Client: My target is the death domain of human NF-κB p105 (UniProt P19838), at a site formed by helices and their adjoining loops.

Target sequence: QGDMKQLAEDVKLQLYKLLEIPDPDKNWATLAQKLGLGILNNAFRLSPAPSKTLMDNYEVSGGTVRELVEALRQMGYTEAIEVIQAAS

Starting nanobody: AVQLQASGGGFVQPGGSLRLSCAASGFTFSSYVMAWFRQAPGKEREFVSSESGEGDETWYADSVKGRFTISRDNSKNTVYLQMNSLRAEDTATYYCAARPDNTHKKYYDYWGQGTQVTVSS

Folding the sequences together gives this model.
Amino acid sequence: QGDMKQLAEDVKLQLYKLLEIPDPDKNWATLAQKLGLGILNNAFRLSPAPSKTLMDNYEVSGGTVRELVEALRQMGYTEAIEVIQAAS
Amino acid sequence: AVQLQASGGGFVQPGGSLRLSCAASGFTFSSYVMAWFRQAPGKEREFVSSESGEGDETWYADSVKGRFTISRDNSKNTVYLQMNSLRAEDTATYYCAARPDNTHKKYYDYWGQGTQVTVSS
Repeated sequence: QGDMKQLAEDVKLQLYKLLEIPDPDKNWATLAQKLGLGILNNAFRLSPAPSKTLMDNYEVSGGTVRELVEALRQMGYTEAIEVIQAAS
Repeated sequence: AVQLQASGGGFVQPGGSLRLSCAASGFTFSSYVMAWFRQAPGKEREFVSSESGEGDETWYADSVKGRFTISRDNSKNTVYLQMNSLRAEDTATYYCAARPDNTHKKYYDYWGQGTQVTVSS
């Protein structure tokens, strides 16, 4: 199951909140690196909503839910994974 | 003590231009993202534009892209907002704000008092 459009909007909103809690490892900048979008972090940090900006960029680039879950697993971010899996 | 002093607001006709300035003191200016926000009466404050501490990256709200340009002069500790092609919906109090320039900080620590921009015929 691959298409990010299949995630409900309320799931995406929960993910944005989880990625913007101050944590040195479990944050949007680390996720961007795991998703191969780390070069864009220089710009993402200027966005008023960095997690949303990252996730929108990932979705437009054809990113999949499976790759997102794998990146979150590599970060050890179990709570974020559970949010995605509970919605499926 | 940190101070952000915004100025340059005024009355302007639709299609006109204004340039806002925000003079900063009390922190290492080149280490801070500077941003502009605006708030119209009865509405929530909204992001307008931001610029990295070194000035190498900028971000704009969709509603102002192509019309507004943020810039900074680190030798004068001042950030600017050039507003062109102004519209009635740009009427608001404009605030400058500052936060440390890093990938984890999202909230702005320091806020100016604001300067009024009114676009009306």

How do they meet?

Consultant: All structures and binding effects here are computed predictions, not measurements. Numbering runs sequentially along each chain, without an antibody scheme. The nanobody's Val33 in CDR1 and Ser50, Ser52, Glu57 and Trp59 in CDR2 gather around target Leu46, while CDR3 reaches target Glu20, Asn27, Trp28 and Arg45.

Client: Characterise the binding outcome of Val33→Ile/Glu51→Met/Lys105→His in the nanobody.

Consultant: Slightly improved binding is predicted, making this mutant the running best. Ile33 keeps the contact with target Leu46, which position 51 in CDR2 only grazes either way. In CDR3, His105 rests against target Glu20 and Pro22, where lysine had no lasting contact, though binder Glu57 stops packing against target Asn42. The histidine may help, but no mutation is isolated.

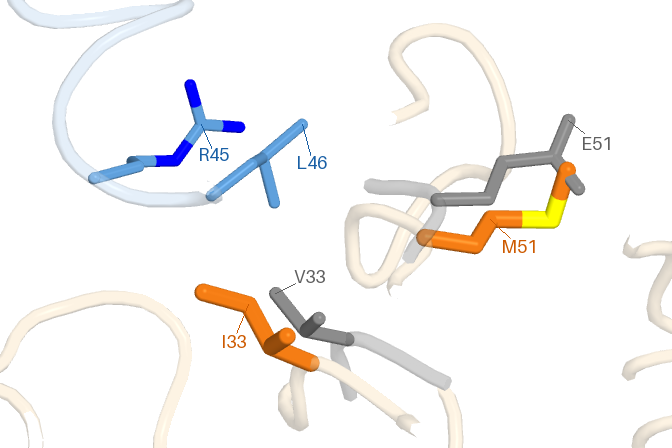
Val33→Ile/Glu51→Met beside target Arg45 and Leu46, with old side chains gray, new ones orange and target residues blue. These views use one predicted model apiece and draw its polar contacts as dashes; the text follows the consensus of the predictions, so the two can differ.

Client: Is Ser50→Ala/His105→Lys worth synthesizing if my goal is tighter binding?

Consultant: No, it is predicted to bind far worse, with no reliable placement on the target. Alanine lacks the hydroxyl with which Ser50 can hydrogen-bond to the backbone of target Leu46, and the histidine that met Glu20 and Pro22 is gone too. Either loss could matter.

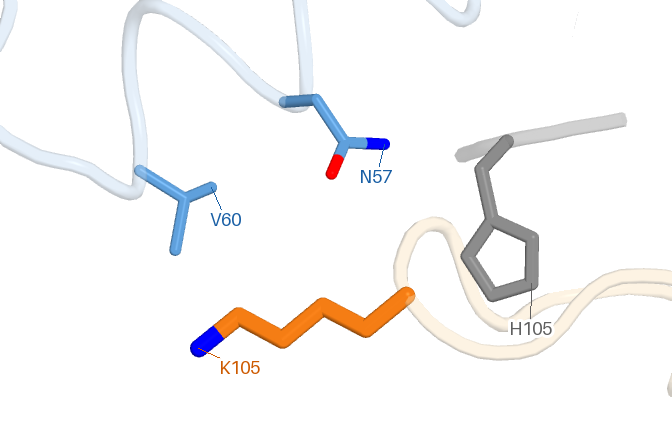
His105→Lys near target Asn57 and Val60, with the old binder laid onto the new pose.

Client: Classify the effect of Arg99→Phe/Tyr107→Arg on affinity: enhancing, neutral, or detrimental?

Consultant: Strongly detrimental in the prediction, which finds no convincing pose. Both positions lie in CDR3: Arg99 hydrogen-bonded to the backbone of target Arg45, while Tyr107 only brushed target Glu20. Phenylalanine's side chain cannot make that bond, a plausible cause, though the two mutations cannot be separated.

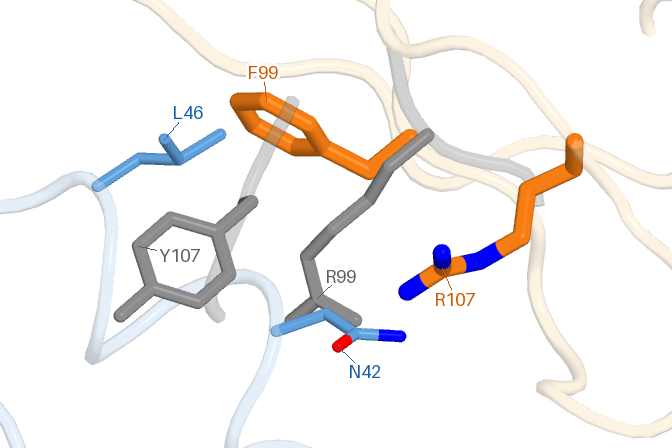
Arg99→Phe/Tyr107→Arg near target Asn42 and Leu46, with the old binder superimposed on the new pose.

Client: What consequence does Ile33→Met/His105→Lys have for binding?

Consultant: Predicted binding becomes much weaker, and the pose is uncertain. Flexible methionine may fit target Leu46 less well than branched isoleucine. Lys105 again accompanies a large drop, but the starting nanobody docks with it, so it is unlikely to be the whole explanation.

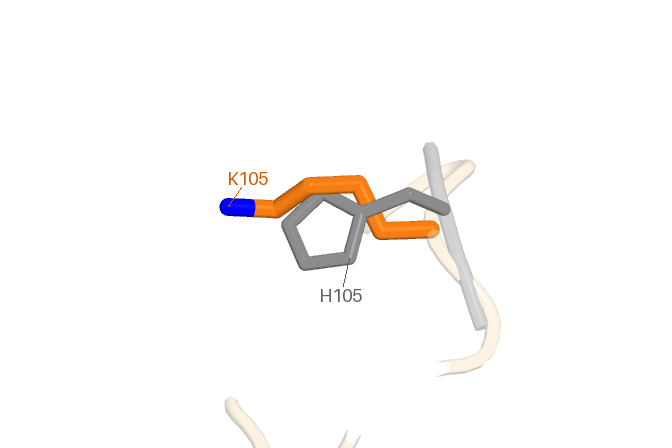
His105→Lys, with the old binder laid onto the new pose and no target residue near enough to draw.

Client: Could Glu57→Tyr/Lys106→Ser give the binder a tighter hold?

Consultant: Yes, a tighter hold is predicted, and this becomes the running best. Tyr57 keeps the contact with target Leu46 and adds packing and a hydrogen bond to Asn42, as suits a ring bearing a hydroxyl. In CDR3, the smaller Ser106 gives up lysine's packing against target Glu20, yet still hydrogen-bonds to it and touches Pro50. Binder His104 also gains target Trp28, while His105 leaves target Pro22. Either mutation could drive the gain.

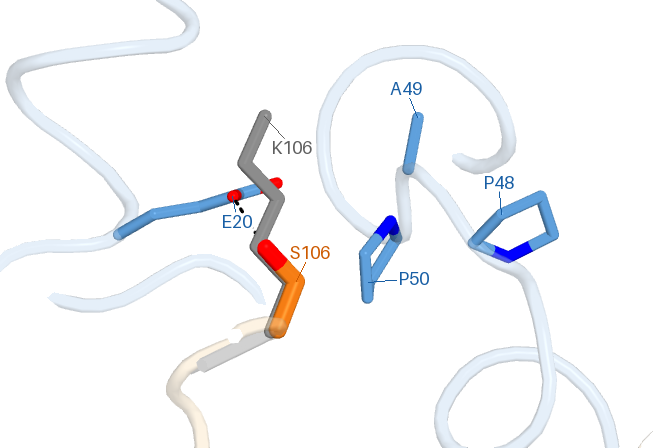
Lys106→Ser with target Glu20, Pro48, Ala49 and Pro50.

Client: How would you characterise binding after His105→Asn?

Consultant: Essentially unchanged in the prediction, so His105 stays. By now the histidine only skims target Glu20, and asparagine similarly skims Glu20 and Trp28. Packing elsewhere against target Ala29, Pro48 and Pro50 drops away without evident cost.

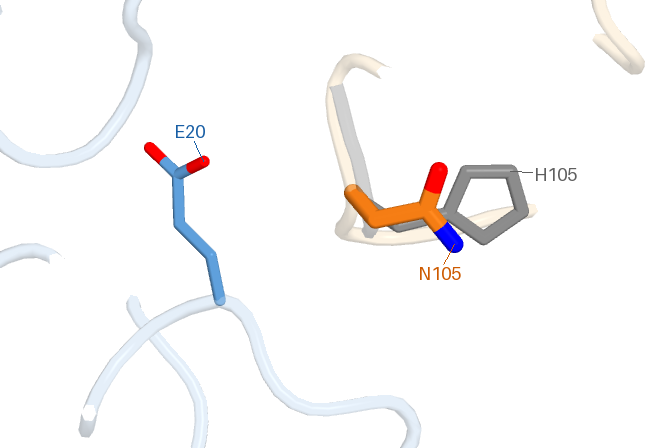
His105→Asn beside target Glu20.

Client: Is Met51→Phe worth making for tighter binding?

Consultant: Probably not; computed binding looks unchanged, and Met51 stays. Either side chain hardly reaches target Leu46, suggesting a peripheral position. Binder Ile33 shifts from target Leu46 to Arg45, which also gains contacts from binder Glu54 and Asp101, with no net benefit.

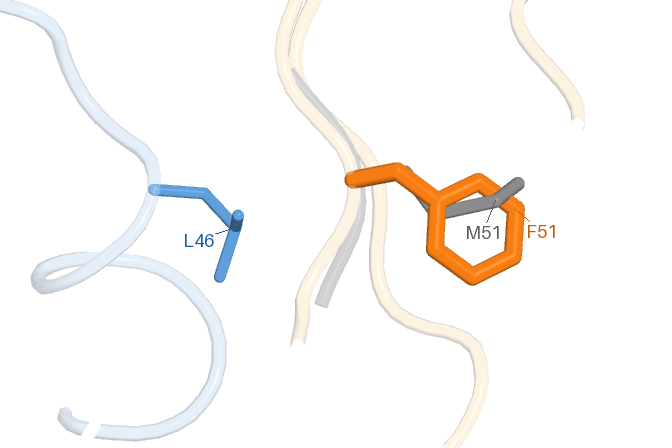
Met51→Phe beside target Leu46.

Client: Is Arg99→Ile enhancing, neutral, or detrimental?

Consultant: Detrimental to predicted affinity, so it is dropped. Isoleucine loses the hydrogen bond to target Arg45's backbone and finds no stable contact. The binder also loses Asp101's salt bridge to Arg45, Tyr57's hydrogen bond to Asn42 and Trp59's packing against Ala43. A branched, uncharged residue here may unsettle the wider interface.

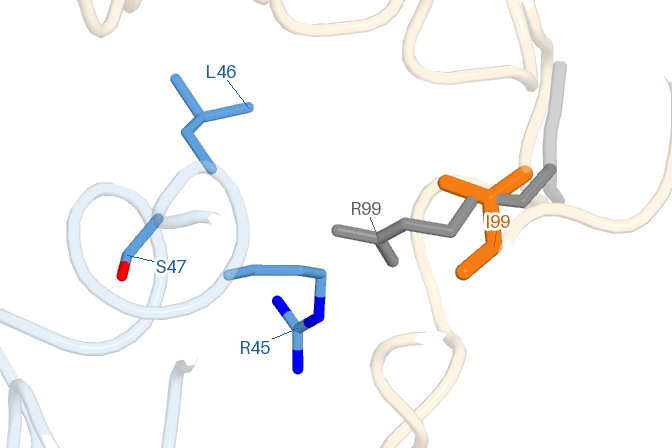
Arg99→Ile with target Arg45, Leu46 and Ser47.

Client: What does Arg99→Lys do to binding?

Consultant: Modelled binding becomes stronger, giving a new running best. Lysine also loses the backbone bond and only grazes target Arg45, while binder Ile33 gains packing against that residue. The bond therefore seems dispensable. Contacts explain little here, since Ile33 made the same gain in the isoleucine mutant; a long, positively charged side chain may be what position 99 needs.

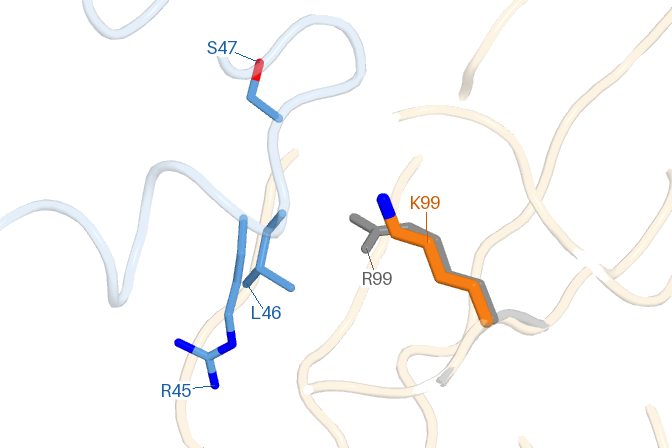
Arg99→Lys with target Arg45, Leu46 and Ser47.

Client: Could Ser106→Trp tighten the hold?

Consultant: No, a looser hold is expected, so Ser106 stays. Tryptophan lies against target Glu20 but gives up serine's hydrogen bond to it. That charged residue probably prefers a polar partner to a bulky ring.

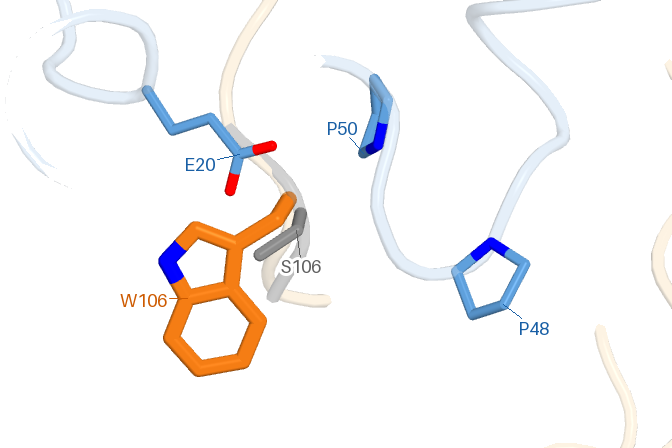
Ser106→Trp with target Glu20, Pro48 and Pro50.

Client: Characterise the outcome of Trp59→Tyr/His104→Tyr.

Consultant: Improved binding is predicted, and both mutations enter the running best. In CDR3, Tyr104 keeps histidine's packing against target Asn27 and Trp28 and its backbone hydrogen bond to Trp28, and extends to Glu20 and Ala29. Tyr59 still covers target Ala43, Leu46, Ser47 and Pro48 but loses Thr53, while binder Tyr57 leaves Leu46. Tyr104's broader reach is a plausible explanation, though no mutant isolates it.

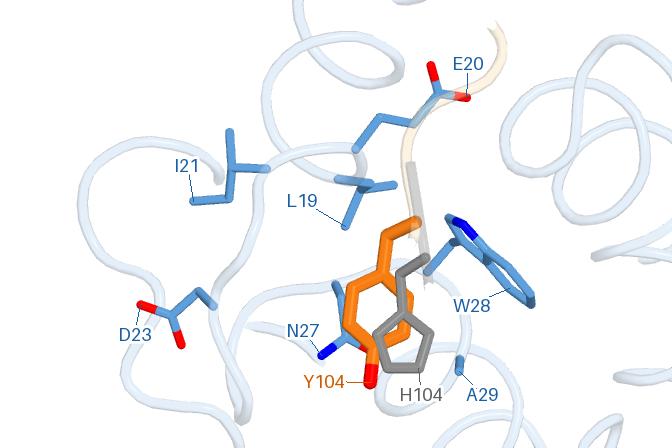
His104→Tyr among target Leu19, Glu20, Ile21, Asp23, Asn27, Trp28 and Ala29.

Client: Would Ile33→Tyr/Thr103→Trp be worth synthesizing?

Consultant: No, predicted binding is far worse, with no dependable pose. Ile33 sat against target Arg45 and Leu46, while Thr103 in CDR3 lightly touched target Trp28. Either large ring might crowd the interface, but there are no trustworthy new contacts to confirm that.

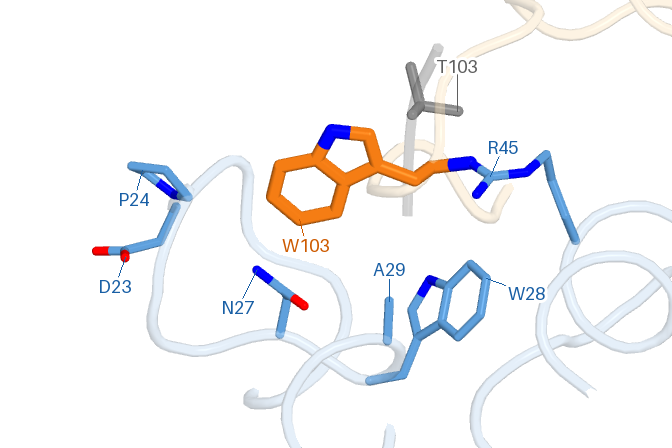
Thr103→Trp with target Asp23, Pro24, Asn27, Trp28, Ala29 and Arg45, the old binder overlaid on the new pose.

Client: How would you classify Ile33→Asp/Tyr59→Phe?

Consultant: Slightly detrimental, as modelled, so neither is kept. Asp33 forms a salt bridge with target Arg45 and still touches Leu46, but binder Asp101 trades its own bridge to Arg45 for a backbone hydrogen bond. Phe59, lacking the hydroxyl, loses target Ala43. The bridge merely changes partners, which may leave nothing to offset the lost packing.

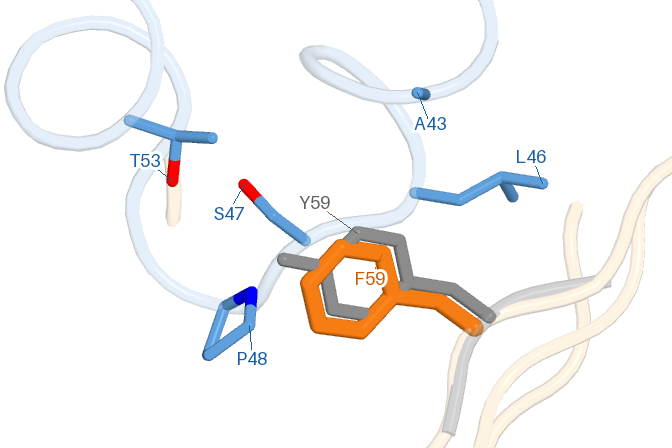
Tyr59→Phe with target Ala43, Leu46, Ser47, Pro48 and Thr53.

Client: What consequence does Asp101→Tyr have?

Consultant: Little or none; predicted binding is about the same, and Asp101 stays in CDR3. Tyrosine replaces the salt bridge to target Arg45 with packing and a backbone hydrogen bond, and binder Thr103 adds a backbone bond there too. These apparently compensate.

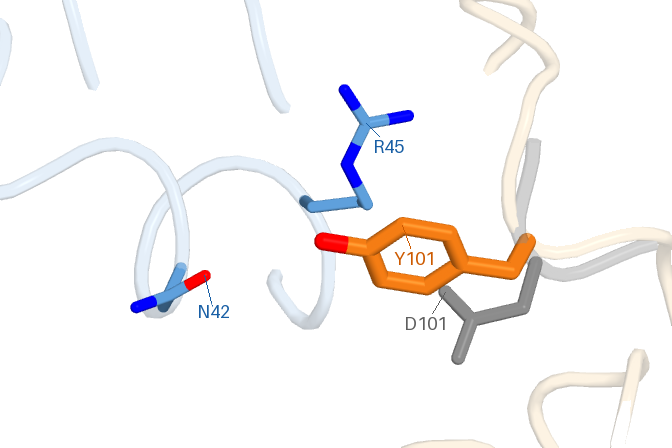
Asp101→Tyr with target Asn42 and Arg45.

Client: Which design is best overall?

Consultant: The one carrying Val33→Ile/Glu51→Met/Glu57→Tyr/Trp59→Tyr/Arg99→Lys/His104→Tyr/Lys105→His/Lys106→Ser. It is predicted to bind far better than the start, with a confidently modelled interface.

Its sequence: AVQLQASGGGFVQPGGSLRLSCAASGFTFSSYIMAWFRQAPGKEREFVSSMSGEGDYTYYADSVKGRFTISRDNSKNTVYLQMNSLRAEDTATYYCAAKPDNTYHSYYDYWGQGTQVTVSS

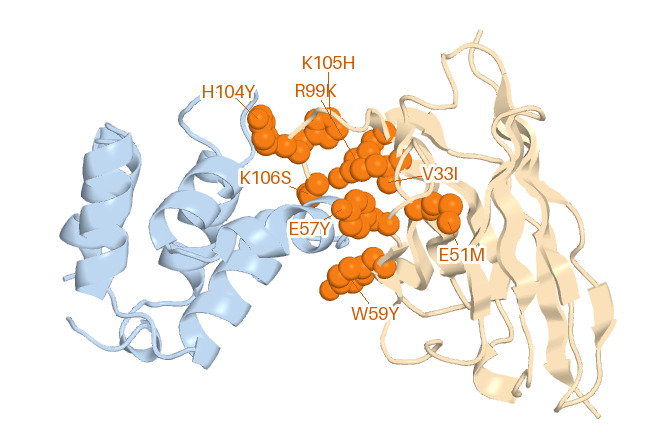
The whole final complex, with the target pale blue, the binder pale orange and side chains that differ from the start as orange spheres.

Client: What does this target want from a binder?

Consultant: The predictions favor close packing around target Leu46 and Pro48, supplied by the binder's branched Ile33, small Ser52, and aromatic Tyr59 and framework Phe47, with Ser50 hydrogen-bonding to Leu46's backbone. They also favor designs with Tyr57 against target Asn42, Tyr104 spanning target Glu20 and Asn27 to Ala29, and a small hydrogen-bonding residue at 106 for Glu20. Lysine is the preferred residue tried at binder position 99, while target Arg45 accepts either aspartate or tyrosine at 101.

They disfavor isoleucine at 99 and tryptophan at 106. Mutants replacing Ile33 or Ser50, restoring Lys105, or introducing Phe59, Phe99, Trp103 or Arg107 also fare worse, but those mutations come in pairs, so the case against each is less certain.